A binder to this site on PspE, a bacterial thiosulfate sulfurtransferase, faces a mixed surface: exposed hydrophobic side chains lie among hydrogen-bonding groups and positive charges. It must cover the first without leaving the others short of partners. All structures and outcomes here come from a structural model and, though plausible, are unverified by experiment.

Target: MGLFTLLHSTDINAGVAKYTKTNGAVLLDVRTVEEYRDGHIEGSINLPLDRITAIENTVKDKNTPLFVHCHSGIRSGQAVSYLKRKGYTKIENIGGIKSYGGKVVRS

Starting minibinder: DEFLEFIAEIGEGYKEYDKEDALAFYDFLERFFRQNPERVSPKALRAVRRVREAVEKNELSEELMREFYRILRENIKDIDETYDLYLEYWAKLQ

Folding the sequences together gives this model.
């Protein structure tokens, strides 16, 4: 584990479960519009990375609990790091939809 | 050190991530380092290239990652401010 011996693998299934139990939470999908259209977690909101600086148009209250995912977890990790520095303090990376075992819908 | 924790989170998940996504991350990190020579030494730049090559060849090891983090810690000036610069650079290019 190197320098950061308590690093955890993200688990999107646990993350979505936590999202459903968290009042006022937003499930944020930072994949492309095409990826989202082709299949996404029902109830999730798409904010593609190329529009990440416009987060305040989508989630105005910085105290909103945010559960962020992408395909594999890398893009969402980068998004979470950025958004934390922009004041979104109740935010976590829940990993990649590729590992999600629940229902996926098309739009 | 938030910057190193951020890099470690991505590096630790490497085997669970798409290889293409991991390579893109290290390519981007290298670009940022190269554009900030006043804050990031040539040794840190070489270290990210070495990790990137290891990812590409499926040769990344725990030992290489530990050495990588050690080099970054010793070769990045004002690491919290450098992280702020990284995040602003990243955001502008999305």
């Amino acid at each position: 584990m190197g320098l950061f011996t308590l690093l955890h693998s993200t688990d999107i299934n646990a993350g979505v479960a936590k999202y459903t139990k968290t009042n006022g939470a937003v499930l944020l999908d930072v994949r492309t519009v095409e990826e989202y259209r082709d299949g996404h977690i029902e109830g999730s909101i798409n904010l593609p990375l190329d529009r990440i600086t416009a987060i305040e148009n989508t989630v105005k209250d910085k105290n909103t609990p945010l559960f962020v995912h992408c395909h594999s977890g890398i893009r969402s990790g980068q998004a979470v790091s950025y958004l934390k520095r922009k004041g979104y303090t109740k935010i976590e990376n829940i990993g990649g939809i590729k590992s999600y075992g629940g229902k996926v819908v098309r739009s | 050190d938030e910057f190193l924790e951020f890099i470690a989170e991505i590096g630790e998940g490497y085997k669970e991530y798409d290889k293409e996504d991991a390579l893109a991350f290290y390519d981007f990190l290298e670009r940022f380092f190269r554009q900030n020579p006043e804050r990031v030494s040539p040794k840190a730049l070489r270290a990210v290239r070495r990790v990137r090559e290891a990812v590409e060849k499926n040769e990344l090891s725990e030992e290489l990652m530990r050495e990588f983090y050690r080099i970054l810690r010793e070769n990045i000036k004002d690491i919290d401010e450098t992280y702020d610069l990284y995040l602003e650079y990243w955001a502008k290019l999305q």

Each step makes replacements in the template, the best binder so far. Residues belong to the binder unless marked as the target's.

Step 1. What does R34K do at a helix 2 position with no lasting target contact?

Result: Predicted affinity is about the same, and the template stays. Lysine keeps the positive charge and likewise finds no partner on the target.

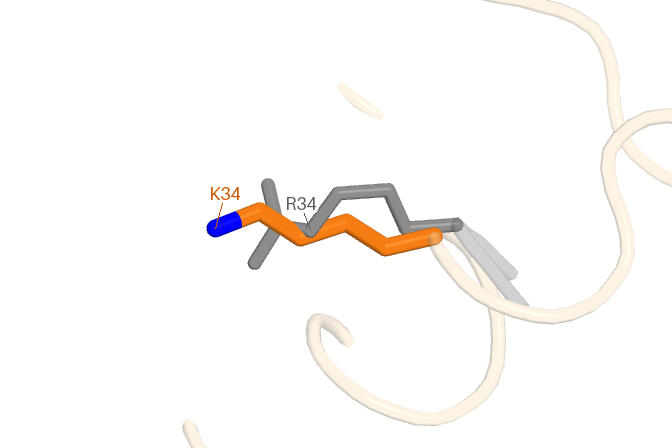
R34K, with the old side chain gray and the new one orange; target residues, blue in close-ups, are too distant to appear. Here and below, any dashes link polar atoms that lie close in one sampled model; the text counts only contacts that most of the models share.

Step 2. F6 in helix 1 rests against target Q78 and S81, while the terminal Q94 grazes target L49 and D50. How does F6T+Q94F fare?

Result: It comes out far behind in the prediction, with no reliable placement on the target. Threonine may cover too little surface, but neither replacement is isolated.

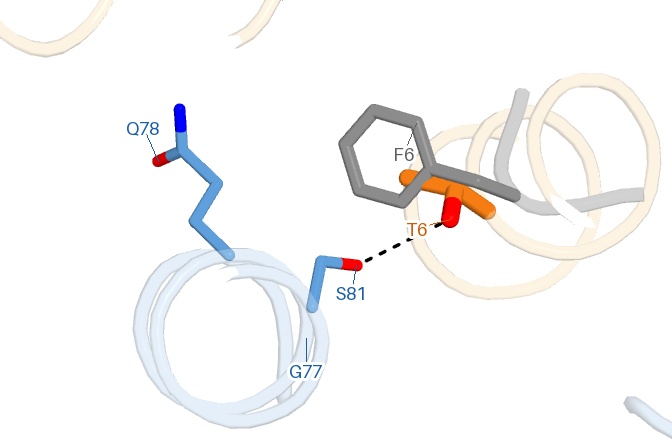
F6T beside target G77, Q78 and S81.

Step 3. What about Q94Y alone, at that light contact with target L49 and D50?

Result: Predicted affinity is lower, and the binding geometry is uncertain. A bulky ring may fit this partly polar edge less well than glutamine.

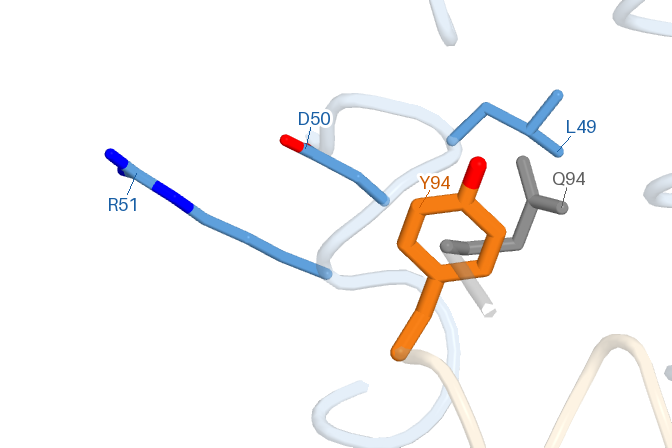
Q94Y beside target L49, D50 and R51.

Step 4. E5 in helix 1 has no steady partner; D21 in helix 2 hydrogen-bonds to target S72 and touches target I74. What follows from E5F+D21L?

Result: The pair is predicted to destabilize the complex greatly, leaving no dependable pose. Leucine cannot form aspartate's hydrogen bond, a plausible cause, though E5F may contribute.

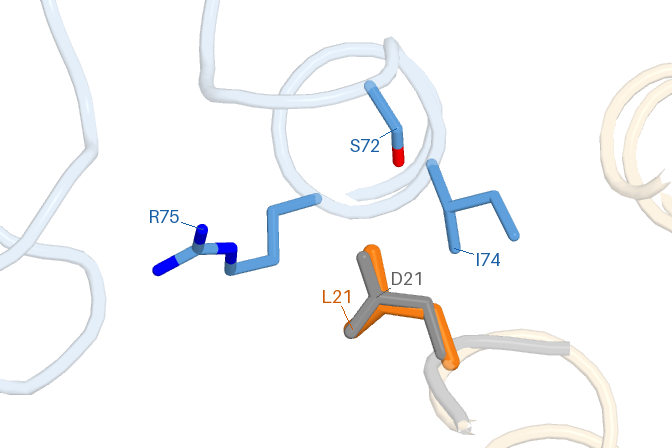
D21L overlaid on the template's pose, with target S72, I74 and R75.

Step 5. E88 in helix 5 forms a salt bridge with target K86. What is the effect of E88R?

Result: The variant is a poorer predicted binder, with unresolved contacts. Reversing the charge probably turns attraction into repulsion.

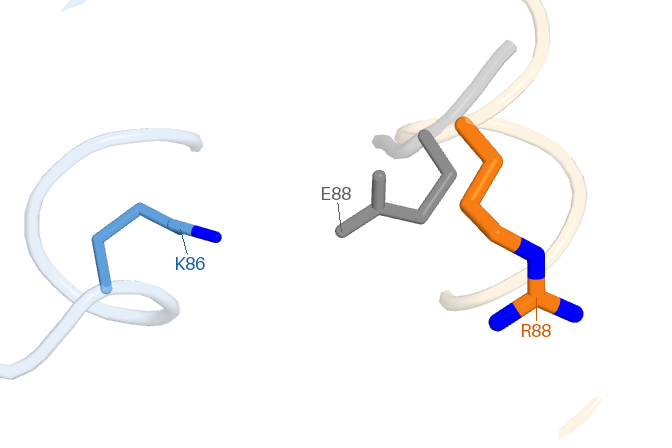
E88R beside target K86.

Step 6. Y69 in helix 4 lies against target L3 and F4. How does Y69F compare?

Result: It comes out ahead in the prediction and becomes the template. F69 touches only target L3, and shedding the hydroxyl may suit that nonpolar neighbor. Elsewhere, E2 gains a hydrogen bond to target S81 and F25 meets target Q78, while F6 leaves target S81 and D21 leaves target I74.

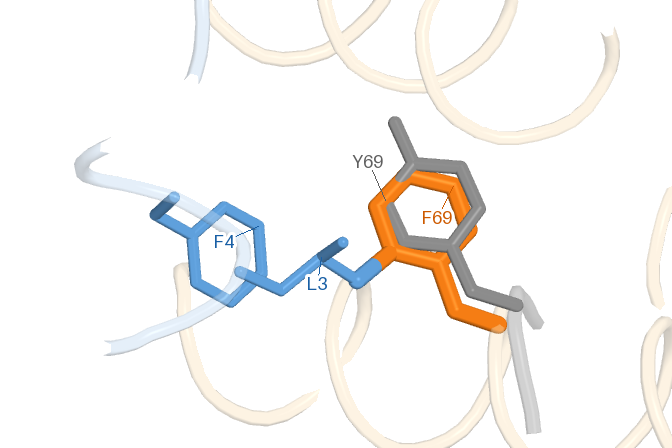
Y69F beside target L3 and F4.

Step 7. In helix 1, A8 brushes target L7 and I10 rests on target I74; F28 in helix 2 has no steady target contact. What does A8R+I10V+F28Q do?

Result: Predicted affinity is much lower. With no trustworthy pose, this step alone cannot separate the three effects.

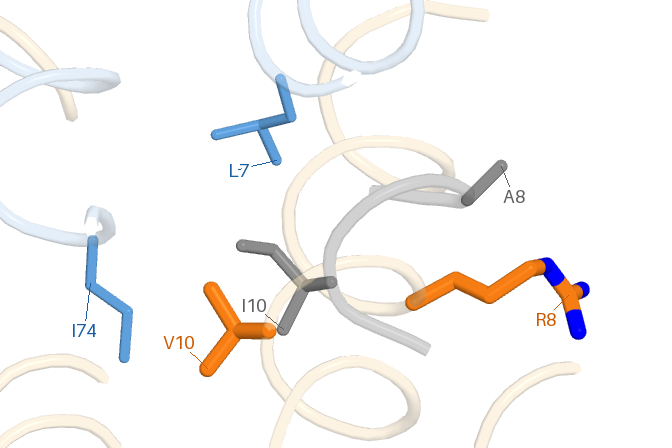
I10V and A8R with target L7 and I74.

Step 8. What happens with F28Q alone, replacing a ring that makes no lasting contact with the target?

Result: It falls far behind in the prediction, and its placement is unclear. Target contacts do not explain this; the ring may support the binder's own fold in this template.

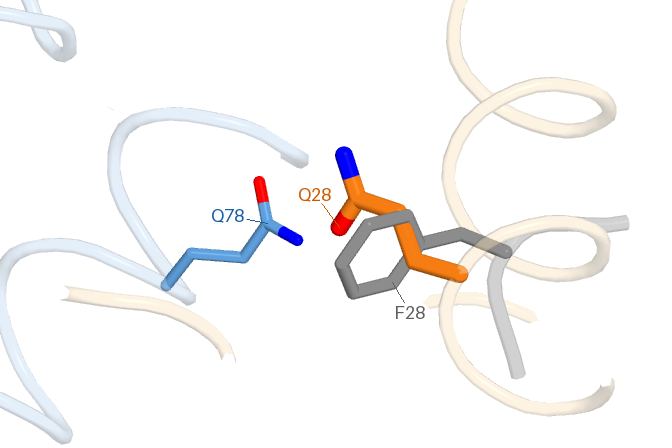
F28Q beside target Q78.

Step 9. And A8R+I10V, at the positions next to target L7 and I74?

Result: This is a far better predicted binder and the new template, which implicates F28Q in step 7. R8 has no steady partner, while V10 touches target L7 and I74. F6 gains target L6 and I74, and E9 hydrogen-bonds to the backbone of target L6, although E12 and Y17 lose some packing. Helix 1 may sit more snugly, but the credit belongs to the pair.

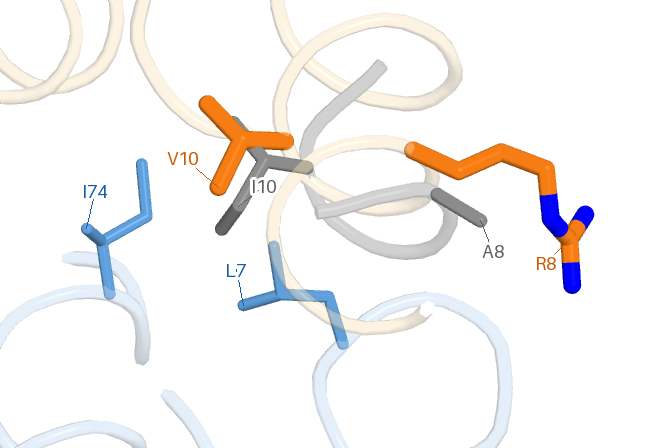
I10V and A8R with target L7 and I74.

Step 10. R34 still has no lasting target contact. What does R34K do in this template?

Result: Now predicted affinity is much lower. K34 finds no partner, yet the binder shifts: F6 trades target L6 and I74 for target S81, and E2 loses its hydrogen bond to that serine. No direct contact explains the shift, and the contrast with step 1 suggests that the surrounding sequence matters.

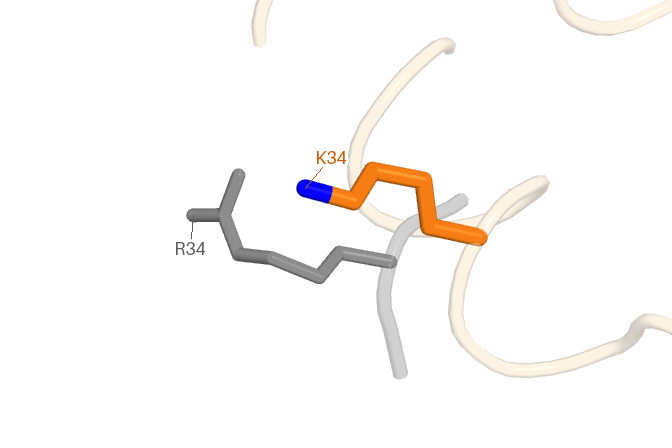
R34K, with no target residue near enough to draw.

Step 11. E12 in helix 1 leans on target H8. How does E12G fare?

Result: It is predicted to destabilize the complex severely, and no clear pose emerges. Glycine removes the contacting side chain and probably loosens the helix.

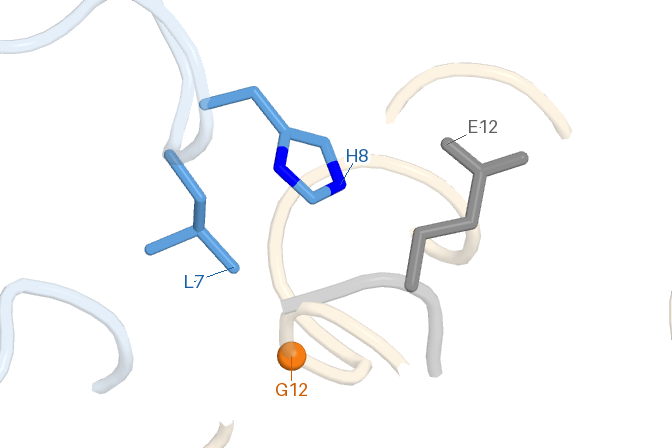
E12G overlaid on the template's pose, with target L7 and H8.

Step 12. Q94 now sits against target L49. What comes of Q94N?

Result: The variant is a much poorer predicted binder, of uncertain placement. Asparagine keeps the amide but is one carbon shorter, perhaps too short to reach the leucine.

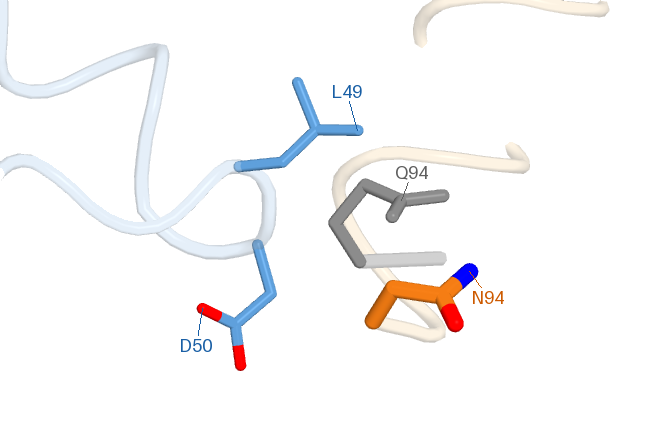
Q94N beside target L49 and D50.

Step 13. Neither F28 nor E62, in helix 4, steadily touches the target in this template. What does F28Q+E62K do?

Result: It comes out far behind in the prediction, without a reliable pose. This echoes F28Q alone, so the part played by E62K is unknown.

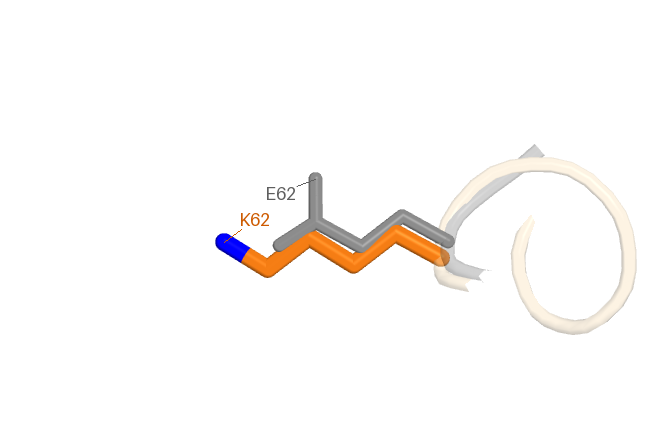
E62K overlaid on the template's pose, with no target residue near enough to draw.

Step 14. By now F69, like F28 and E62, has no steady target contact. How does F28Q+E62K+F69R compare?

Result: The trio is predicted to stabilize the complex and is carried forward. Q28 just reaches target Q78, while K62 and R69 have no lasting partners. D21 takes over from D18 in hydrogen-bonding to target H71, and Y86 replaces F25 against target Q78. Only F69R differs from step 13, so it makes the difference in this combination, possibly by changing how the binder's helices settle together.

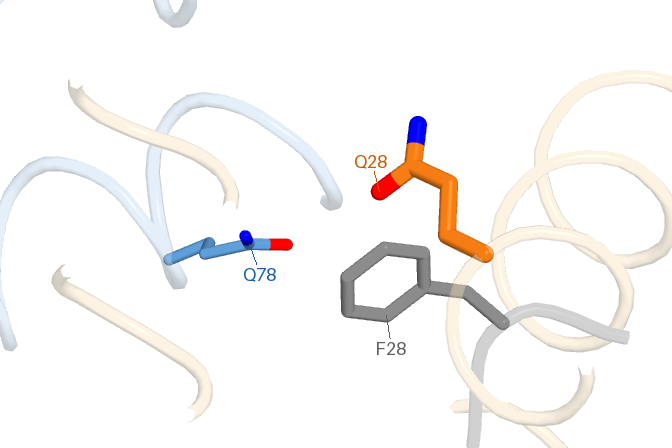
F28Q beside target Q78.

Step 15. E9 in helix 1 lies along target T5, L6 and L7 and hydrogen-bonds to the backbone of target L6. What is the effect of E9Y?

Result: Predicted affinity is lower. Y9 instead touches target T10 and G73, hydrogen-bonding to that glycine's backbone and to target N93. D21 gains a salt bridge with target R75 but loses its bond to target H71, and Y17 loses its backbone bond to target K98. The new contacts apparently do not repay those given up.

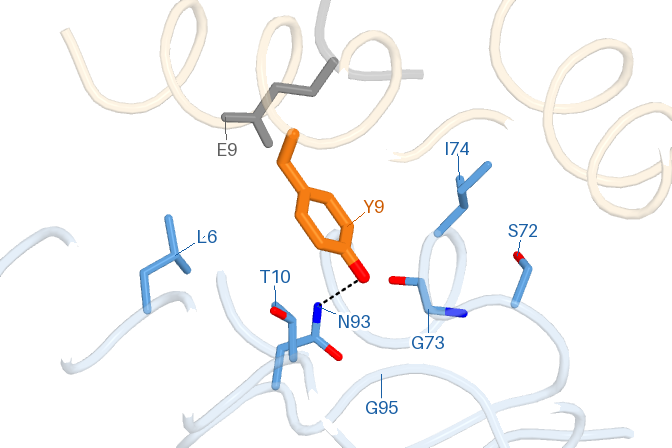
E9Y among target L6, T10, G73, I74 and N93.

Step 16. F6 covers target L6, I74, G77 and Q78, E9 holds target T5 through L7, and D21 hydrogen-bonds to target H71 and S72. What does F6E+E9Y+D21S do?

Result: It makes a far poorer predicted binder with no settled pose. A charge against hydrophobic surface and a shorter side chain at 21 may add to the cost of E9Y, but their shares cannot be separated.

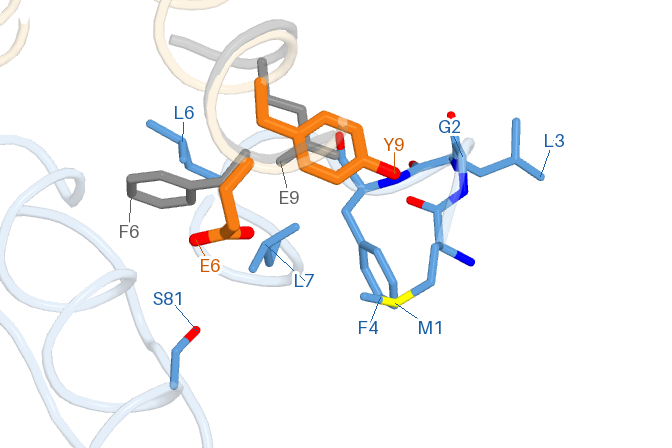
E9Y and F6E overlaid on the template's pose, with target residues including L3, F4, L6, L7 and S81.

The best design overall is that of step 14, which carries A8R+I10V+F28Q+E62K+Y69R relative to the start and has much higher predicted affinity.

Final sequence: DEFLEFIREVGEGYKEYDKEDALAFYDQLERFFRQNPERVSPKALRAVRRVREAVEKNELSKELMREFRRILRENIKDIDETYDLYLEYWAKLQ

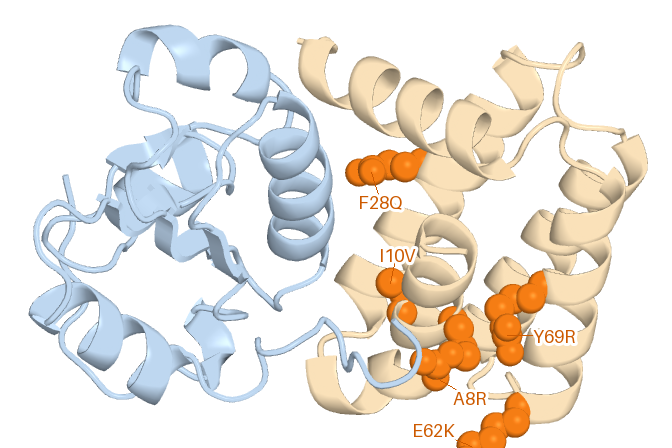
The final complex, target pale blue and binder pale orange, with side chains that differ from the start as orange spheres.

The predictions favor a binder that covers target I74 with nonpolar side chains: aromatic rings at 6 and 25, and valine at 10, tested only alongside arginine at 8. Acidic residues surround this patch. E9 holds the target's N-terminal loop, D21 hydrogen-bonds to target H71 and S72, and salt bridges join E2 and D84 to target R85, D18 to target K98, and E88 to target K86. Along helix 5, Y83 and Y86 hydrogen-bond to target S81 and Q78 respectively, while nonpolar L87 and A91 cover target Y82.

The predictions disfavor a positive charge at 88, glycine at 12, tyrosine at 9, and tyrosine or asparagine in place of Q94. Replacing F6 or D21 also looks risky, though both changed only in combinations. Positions with little or no target contact need judging in context: R34K is neutral in one template and costly in another, and glutamine at 28 is favored only together with K62 and R69.